# Editing a minibinder against a Heliorestis cofactor biosynthesis protein

The target is the dinitrogenase iron-molybdenum cofactor biosynthesis protein from Heliorestis.

Target sequence: MIRVAVASSDGKVVNQHFGRAKQFLIFEIVEDHFQFLEIRYTSPACTGQDHREGQMSQTIEMLADCRAVFVSQIGPGASEKLLAKGIVPYRIANFIEEAIKEWMVIEGLSFD

Starting binder: GEEEESEEEQELLYNVFEDIMAGYFDIMEKAGIDLYKYVEILNKANKAYDEGKFTRKRLREIFQEVLPDHPEIGDKMYNEIVKEAEKEQ

A model of the two together, with the target as the first chain:
Amino acid sequence: MIRVAVASSDGKVVNQHFGRAKQFLIFEIVEDHFQFLEIRYTSPACTGQDHREGQMSQTIEMLADCRAVFVSQIGPGASEKLLAKGIVPYRIANFIEEAIKEWMVIEGLSFD
Amino acid sequence: GEEEESEEEQELLYNVFEDIMAGYFDIMEKAGIDLYKYVEILNKANKAYDEGKFTRKRLREIFQEVLPDHPEIGDKMYNEIVKEAEKEQ
């Protein structure tokens, strides 16, 4: 079962930076289409200098069942950590539906 | 910022831009604005940010380029972003 995550504030556009997203929308790929599964919320802000690194690690673990994550921006450190967990980050700012459709074409999931 | 926006200043400006933009999809929709323009603003901003050129000047230009027929919205967005970014410096 293939899942993808989308960083979106409004449920319509991929418009959030990975490290700043407050929520991720999860979609499941079913044969040649996709469907919304759930919203996963990032942890609230905590105090301290280590907060951002700890929050990023928690976010990555929260997405561990996803094959891909769609974001408008992402830093190289977060990108490397995601890849190490088998999660491919895609930088794209578009409507969610268009972003996932394009990705499915690239991955060979939309023709068969 | 200083003589040019530093990387830190540009990151702050981008973070504020992102926060403000999060609330403007609905506003632009209610105003009857083509929502592909919302996406265009994001793409122009992301390109500028990736190139190290996400300055206050470029941000204003982006809003003017994408929303020439809605200066009341574009100017409002720009002013909110700059004002909020100045508070956080």

All structures and outcomes below are predictions from a structural model, and none has been measured.

## Step 1: Val39Thr

Problem: Val39, in the binder's second helix, rests against target Asn94 and Phe95. How does Val39Thr look for predicted binding?

Solution: Poor; it deteriorates sharply. Threonine keeps both contacts, and binder Tyr36 gains a hydrogen bond to target Glu98. The shape hardly changes, so the likely cost is a polar hydroxyl beside a greasy ring. The starting design remains the parent, the best design so far.

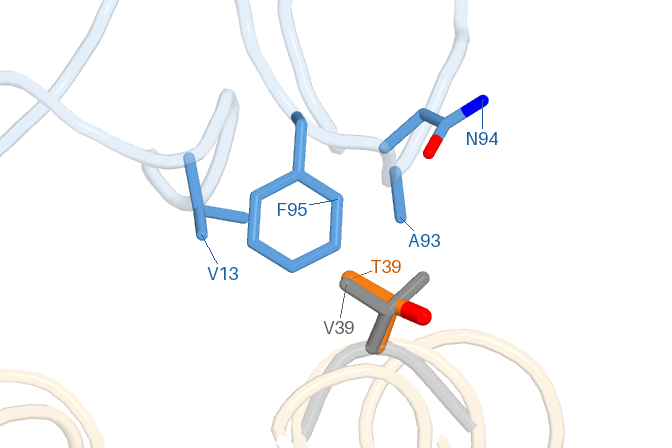
Val39Thr near target Val13, Asn94 and Phe95, with the old side chain gray, the new one orange and target residues blue. Each close-up shows one of several predicted models, with close polar atoms joined by dashes; the description keeps to bonds found in a majority of the models.

## Step 2: Tyr36Arg

Problem: Tyr36, also in the second helix, leans on target Phe95. Where does Tyr36Arg land relative to the parent?

Solution: Above it in predicted binding, so it becomes the parent. Arginine still touches Phe95, binder Val39 reaches target Val13, and binder Ala22 gains a backbone hydrogen bond to target Ser9. The flexible side chain may let both helices settle closer.

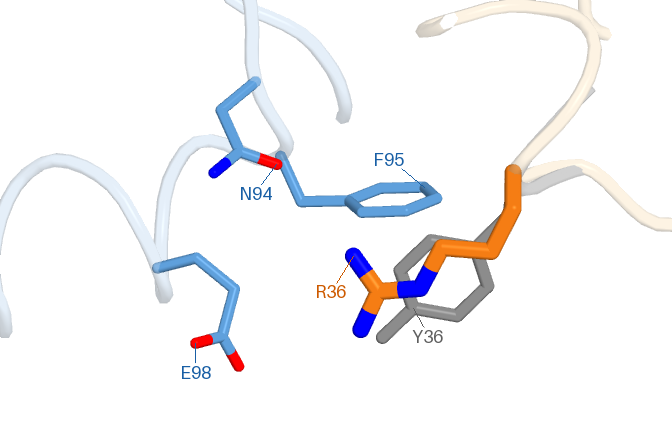
Tyr36Arg beside target Asn94, Phe95 and Glu98.

## Step 3: Ala22Gly

Problem: Ala22, in the first helix, makes that backbone bond to target Ser9. Is Ala22Gly good or bad for modelled binding?

Solution: Neither, and the parent stays. Glycine keeps the bond, suggesting that the methyl group adds little.

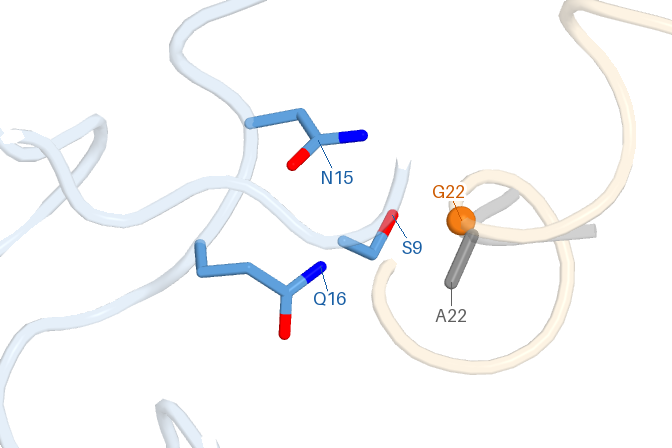
Ala22Gly near target Ser9, Asn15 and Gln16.

## Step 4: Ala22Pro/Leu35Phe/Tyr38Ala

Problem: Binder Ala22 bonds to target Ser9. In the second helix, Leu35 touches target Phe95, while Tyr38 touches target Val13 and hydrogen-bonds to target Asn15. Does this variant hold the target more tightly?

Solution: Seemingly not; its predicted grip loosens greatly, and no reliable placement emerges. Proline may distort the helix and alanine may leave a cavity, but the edits cannot be judged separately.

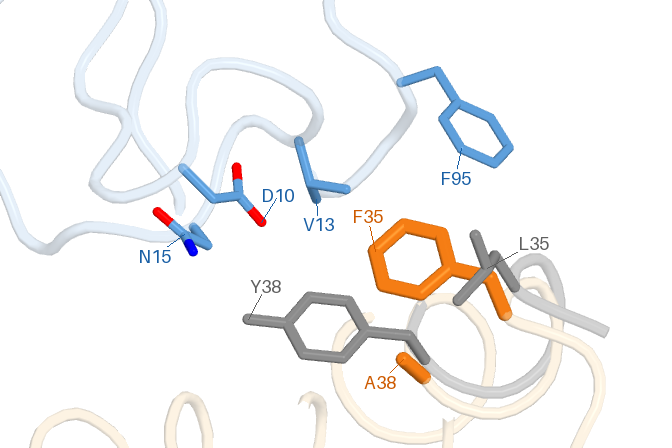
Leu35Phe and Tyr38Ala near target Val13, Asn15 and Phe95.

## Step 5: Glu11Arg/Phe25Gln

Problem: In the first helix, Glu11 has no lasting target contact, while Phe25 nestles among target Asp10, Lys12, Val13 and Phe95. Say we make both edits. Gain, loss, or no real change in predicted binding?

Solution: A large loss. Arg11 stays out of contact, and Gln25 retains only Asp10. Binder Glu29 gains a salt bridge to target Lys12, but hydrogen bonds to target Ser9 and Gln73 disappear. Losing the ring is the likelier cause, though untested alone.

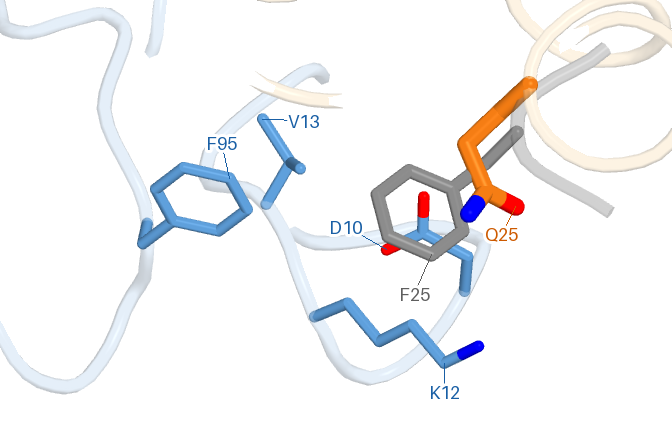
Phe25Gln among target Asp10, Lys12, Val13 and Phe95.

## Step 6: Leu42Asn

Problem: Leu42, in the second helix, lies against target Asn15 and Ala93. How does Leu42Asn look for computed binding?

Solution: Very poor; the binder no longer has a dependable position on the target. Shorter, polar asparagine probably cannot replace leucine's snug hydrophobic fit.

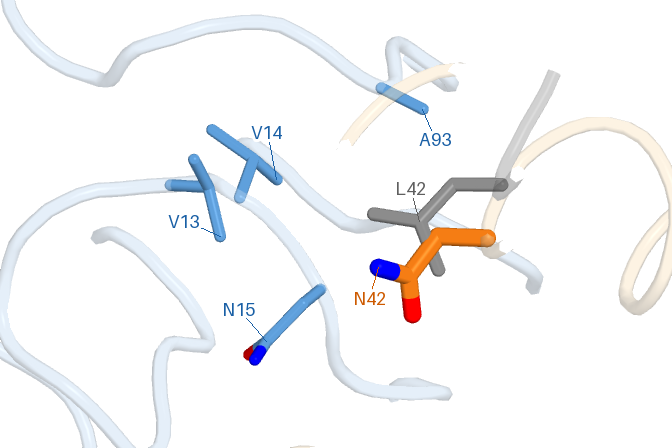
Leu42Asn near target Val13, Asn15 and Ala93.

## Step 7: Tyr14Met/Glu18Thr/Leu35Asn

Problem: Binder Tyr14 touches target Gln73, and Leu35 touches target Phe95. Glu18, in the first helix, meets target Gln16 and His17, hydrogen-bonding to the latter's backbone. Where does this variant land relative to the parent?

Solution: Above it in predicted binding, and all three edits carry forward. Met14 and Asn35 keep their partners, while Thr18 retains only Gln16. Binder Asn46 loses its packing against Gln73, and Asp50 its hydrogen bond there. These thinner contacts do not explain the gain, and no single edit can be credited.

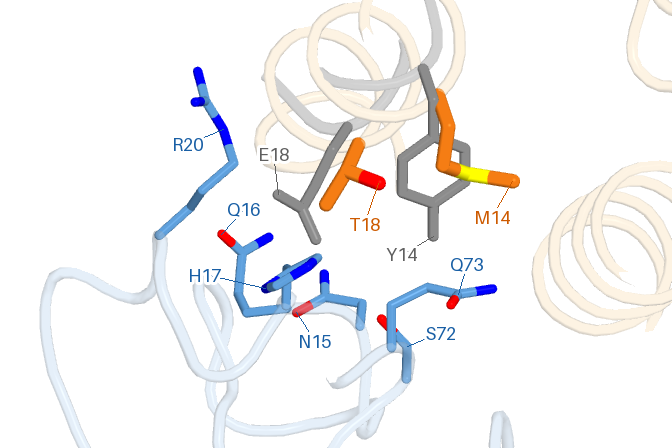
Glu18Thr and Tyr14Met near target Gln16, His17 and Gln73.

## Step 8: Ala22Pro

Problem: Binder Ala22 still bonds through its backbone to target Ser9. Is Ala22Pro alone good or bad for predicted binding?

Solution: Very bad. Proline only grazes target Ser9, Asn15 and Gln16, and binder Phe25, Arg36 and Tyr38 each lose a contact. Unlike alanine and glycine, proline lacks a backbone NH, so it probably disrupts the helix where it meets the target.

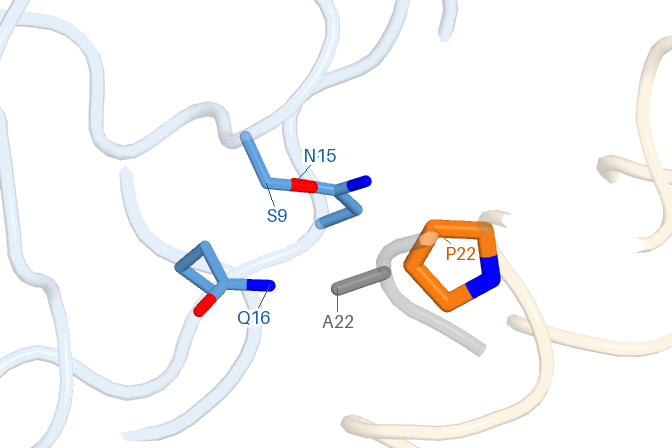
Ala22Pro near target Ser9, Asn15 and Gln16.

## Step 9: Glu29Tyr/Leu42Gln

Problem: Glu29, in the first helix, has no persistent target partner, and binder Leu42 contacts target Asn15 and Ala93. Does this variant hold on more tightly?

Solution: Seemingly not; its modelled grip loosens. Tyr29 finds no partner and Gln42 keeps both, but binder Val39 slips off target Val13. Polarity at 42 may again be the trouble, though the tyrosine could contribute.

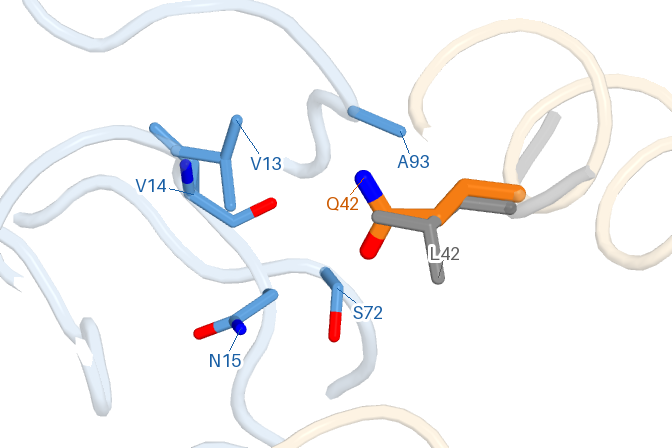
Leu42Gln near target Val13, Asn15 and Ala93.

## Step 10: Asp19Ser/Phe25Ile/Leu42Tyr

Problem: Asp19, in the first helix, forms a salt bridge with target Arg20. Binder Phe25 covers the patch around target Val13 and Phe95, and Leu42 meets target Asn15 and Ala93. Say we replace all three. Gain, loss, or no real change?

Solution: A large predicted loss, with no trustworthy bound arrangement. The missing charge, the missing ring at 25 or extra bulk at 42 could each be responsible.

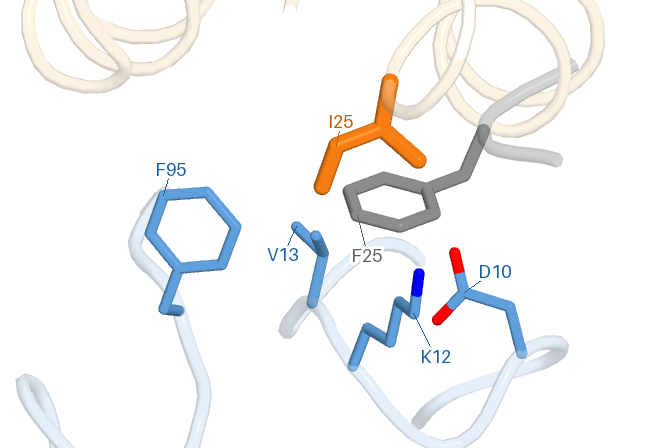
Phe25Ile among target Asp10, Lys12, Val13 and Phe95.

## Step 11: Asn15Gln/Val39Tyr/Asn46Tyr

Problem: Binder Asn15, in the first helix, touches target Arg20, and Val39 meets target Val13, Asn94 and Phe95. Asn46, in the second helix, hydrogen-bonds to target Gln73 and the backbone of Ser72. How does this trio look for predicted binding?

Solution: Poor; it deteriorates badly, and the model cannot place the binder with assurance. Two tyrosines may overcrowd sites suited to smaller residues, although no edit is isolated.

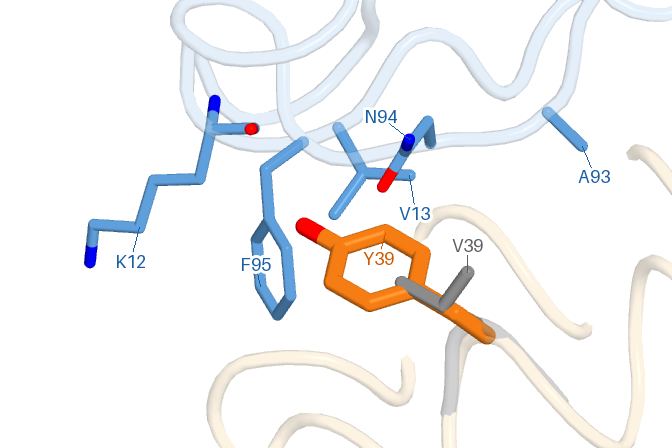
Val39Tyr overlaid on the parent's pose, near target Val13, Asn94 and Phe95.

## Step 12: Asn15Glu

Problem: Binder Asn15 touches only target Arg20. Where does Asn15Glu land relative to the parent?

Solution: On par in predicted binding, so the parent stays. Glutamate forms a salt bridge with Arg20 and reaches target His17, while binder Thr18 shifts its contacts. The cost of pulling charges out of water may cancel the new attraction.

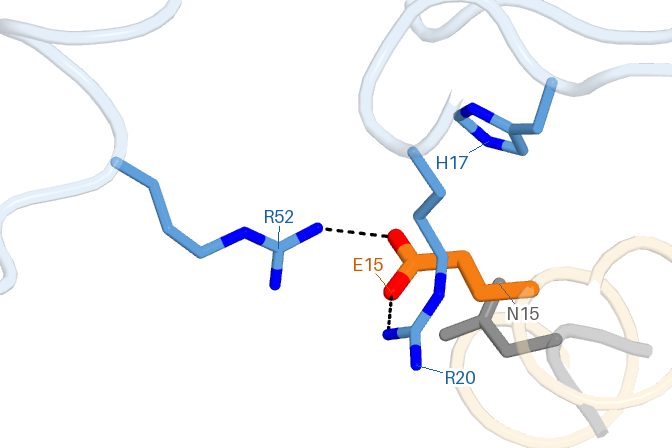
Asn15Glu near target His17, Arg20 and Arg52.

## Step 13: Tyr38Arg

Problem: Binder Tyr38 lies on target Val13 and hydrogen-bonds to target Asn15. Is Tyr38Arg good or bad for computed binding?

Solution: Very bad. Arginine merely brushes target Lys12, the bond to target Ser9 vanishes, and binder Phe25 leaves target Phe95. A flexible, charged chain probably cannot reproduce tyrosine's flat ring and well-placed hydroxyl.

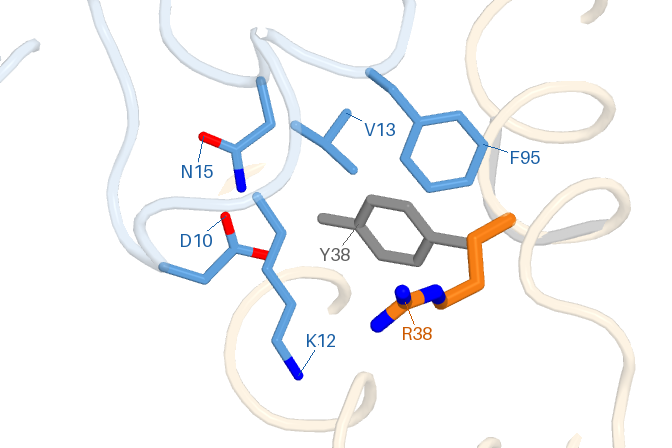
Tyr38Arg near target Lys12, Val13 and Asn15.

## Step 14: Tyr38Trp

Problem: Binder Tyr38 offers a ring to target Val13 and a hydrogen bond to target Asn15. Does Tyr38Trp hold on more tightly?

Solution: Seemingly not; its predicted grip is far looser. Tryptophan touches both residues but lacks the hydrogen bond. The bond to target Ser9 also goes, and binder Asp26 comes near the like-charged target Asp10. The larger ring appears to displace the first helix, so aromatic character alone seems insufficient.

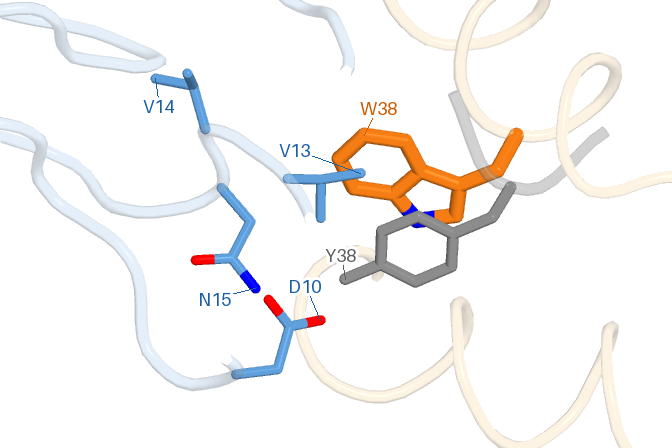
Tyr38Trp near target Asp10, Val13 and Asn15.

## Step 15: Phe25Val/Asn43Trp

Problem: Binder Phe25 spans target Asp10, Lys12, Val13 and Phe95. Asn43, in the second helix, hydrogen-bonds to the backbone of target Ala93. Say we make both edits. Gain, loss, or no real change in modelled binding?

Solution: A heavy loss. Val25 reaches only Asp10, Trp43 scarcely meets Ala93, and binder Leu42 loses Ala93, although binder Glu29 pairs with Lys12. Valine is probably too short and tryptophan too bulky, but their shares are unknown.

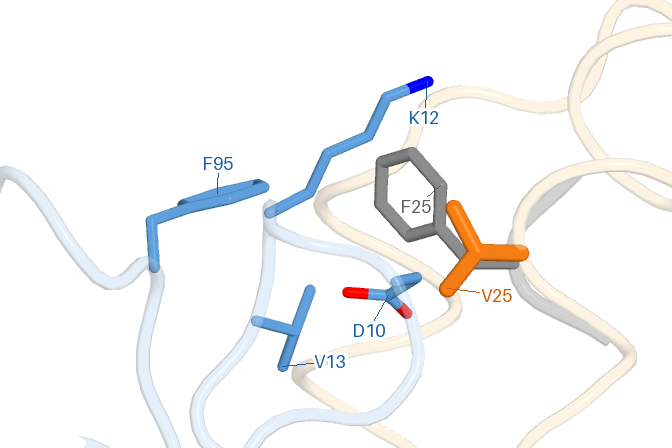
Phe25Val among target Asp10, Lys12, Val13 and Phe95.

## Step 16: Asp19Gln/Ala22His/Leu42Trp

Problem: Binder Asp19 pairs with target Arg20, Ala22 bonds to target Ser9, and Leu42 touches target Asn15 and Ala93. How does this combination look for predicted binding?

Solution: Very poor, with no credible complex. Rings at 22 and 42 may wedge the proteins apart, and neutral glutamine cannot form the salt bridge; any of these could matter.

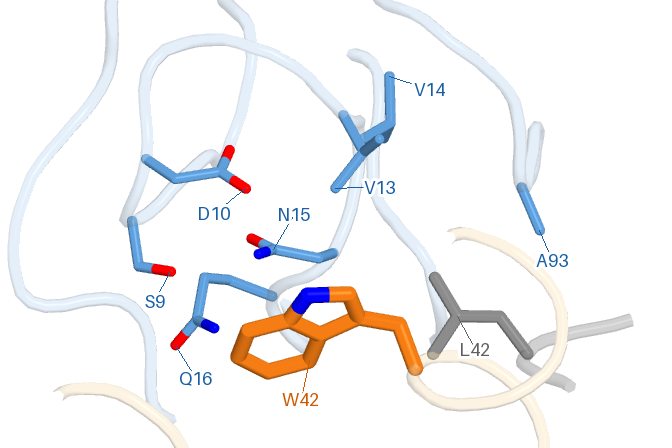
Leu42Trp near target Val13, Asn15 and Ala93.

## Step 17: Phe25His/Arg36Phe/Val39Lys

Problem: Binder Phe25, Arg36 and Val39 all touch target Phe95, and Phe25 and Val39 also share target Val13. Where does this variant land relative to the parent?

Solution: Far below it in predicted binding, with its position left uncertain. Histidine and lysine bring polarity and charge to a hydrophobic patch, a plausible cause that cannot be separated from the change at 36.

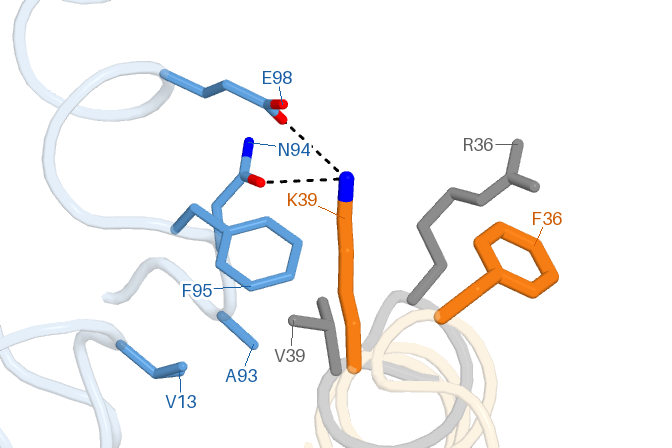
Val39Lys and Arg36Phe near target Val13, Phe95 and Glu98.

## Step 18: Asn15Phe/Ile20Val

Problem: Binder Asn15 touches target Arg20, while Ile20, also in the first helix, has no regular target contact. Is this pair good or bad for predicted binding?

Solution: Good, and both edits are kept. Phe15 contacts target His17, Arg20 and Cys46, while Val20 stays out of contact. Binder Thr18 trades packing on target Gln16 for a backbone hydrogen bond and touches His17, and Tyr38 adds packing on target Asn15. The ring's broad face plausibly helps, although neither edit is tested alone.

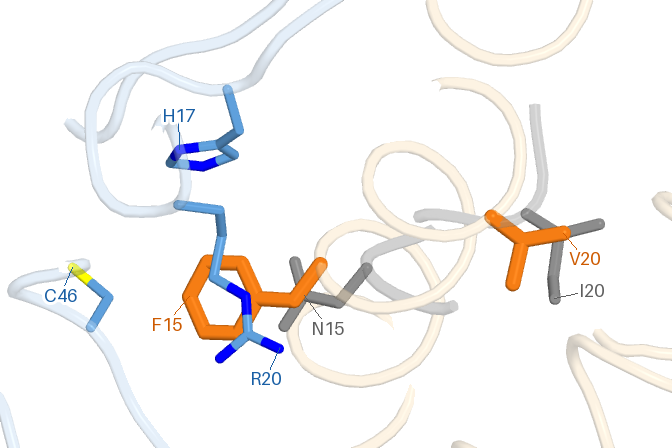
Asn15Phe and Ile20Val with target His17, Arg20 and Cys46.

## What this target wants

The best design overall carries Tyr14Met/Asn15Phe/Glu18Thr/Ile20Val/Leu35Asn/Tyr36Arg. It is predicted to bind far better than the starting design, with a confidently modelled interface.

Final binder: GEEEESEEEQELLMFVFTDVMAGYFDIMEKAGIDNRKYVEILNKANKAYDEGKFTRKRLREIFQEVLPDHPEIGDKMYNEIVKEAEKEQ

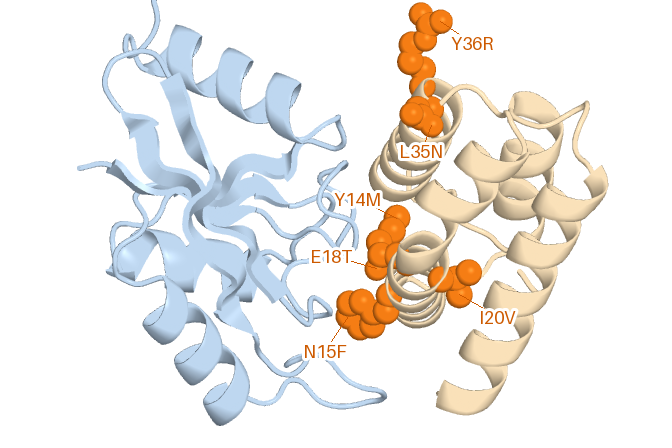
The final complex, with the target pale blue, the binder pale orange and side chains that differ from the start as orange spheres.

The predictions favor a closely fitted, largely hydrophobic core: binder Phe25 and Val39 against target Val13 and Phe95, Leu42 against target Asn15 and Ala93, and Tyr38 supplying both a ring and a hydrogen bond to target Asn15. The evidence for Phe25 comes only from combined edits. Binder position 22 suits alanine or glycine, which preserve the backbone bond to target Ser9.

The edges appear more adaptable. Arginine is favored over tyrosine at binder position 36, and the best design lays Phe15 against target His17, Arg20 and Cys46. It also keeps hydrogen bonds from binder Asn43 to target Ala93 and from Asn46 to target Ser72 and Gln73. Binder Asp19 and Glu88 form salt bridges with target Arg20, as Asp50 does with target Arg91, though none of these polar links is tested alone.

The predictions argue against proline at binder position 22, polar side chains at 39 or 42, and replacing Phe25 or Tyr38. Combinations that put large rings at 39 or 42 also fare badly, and an added salt bridge does not guarantee better predicted binding.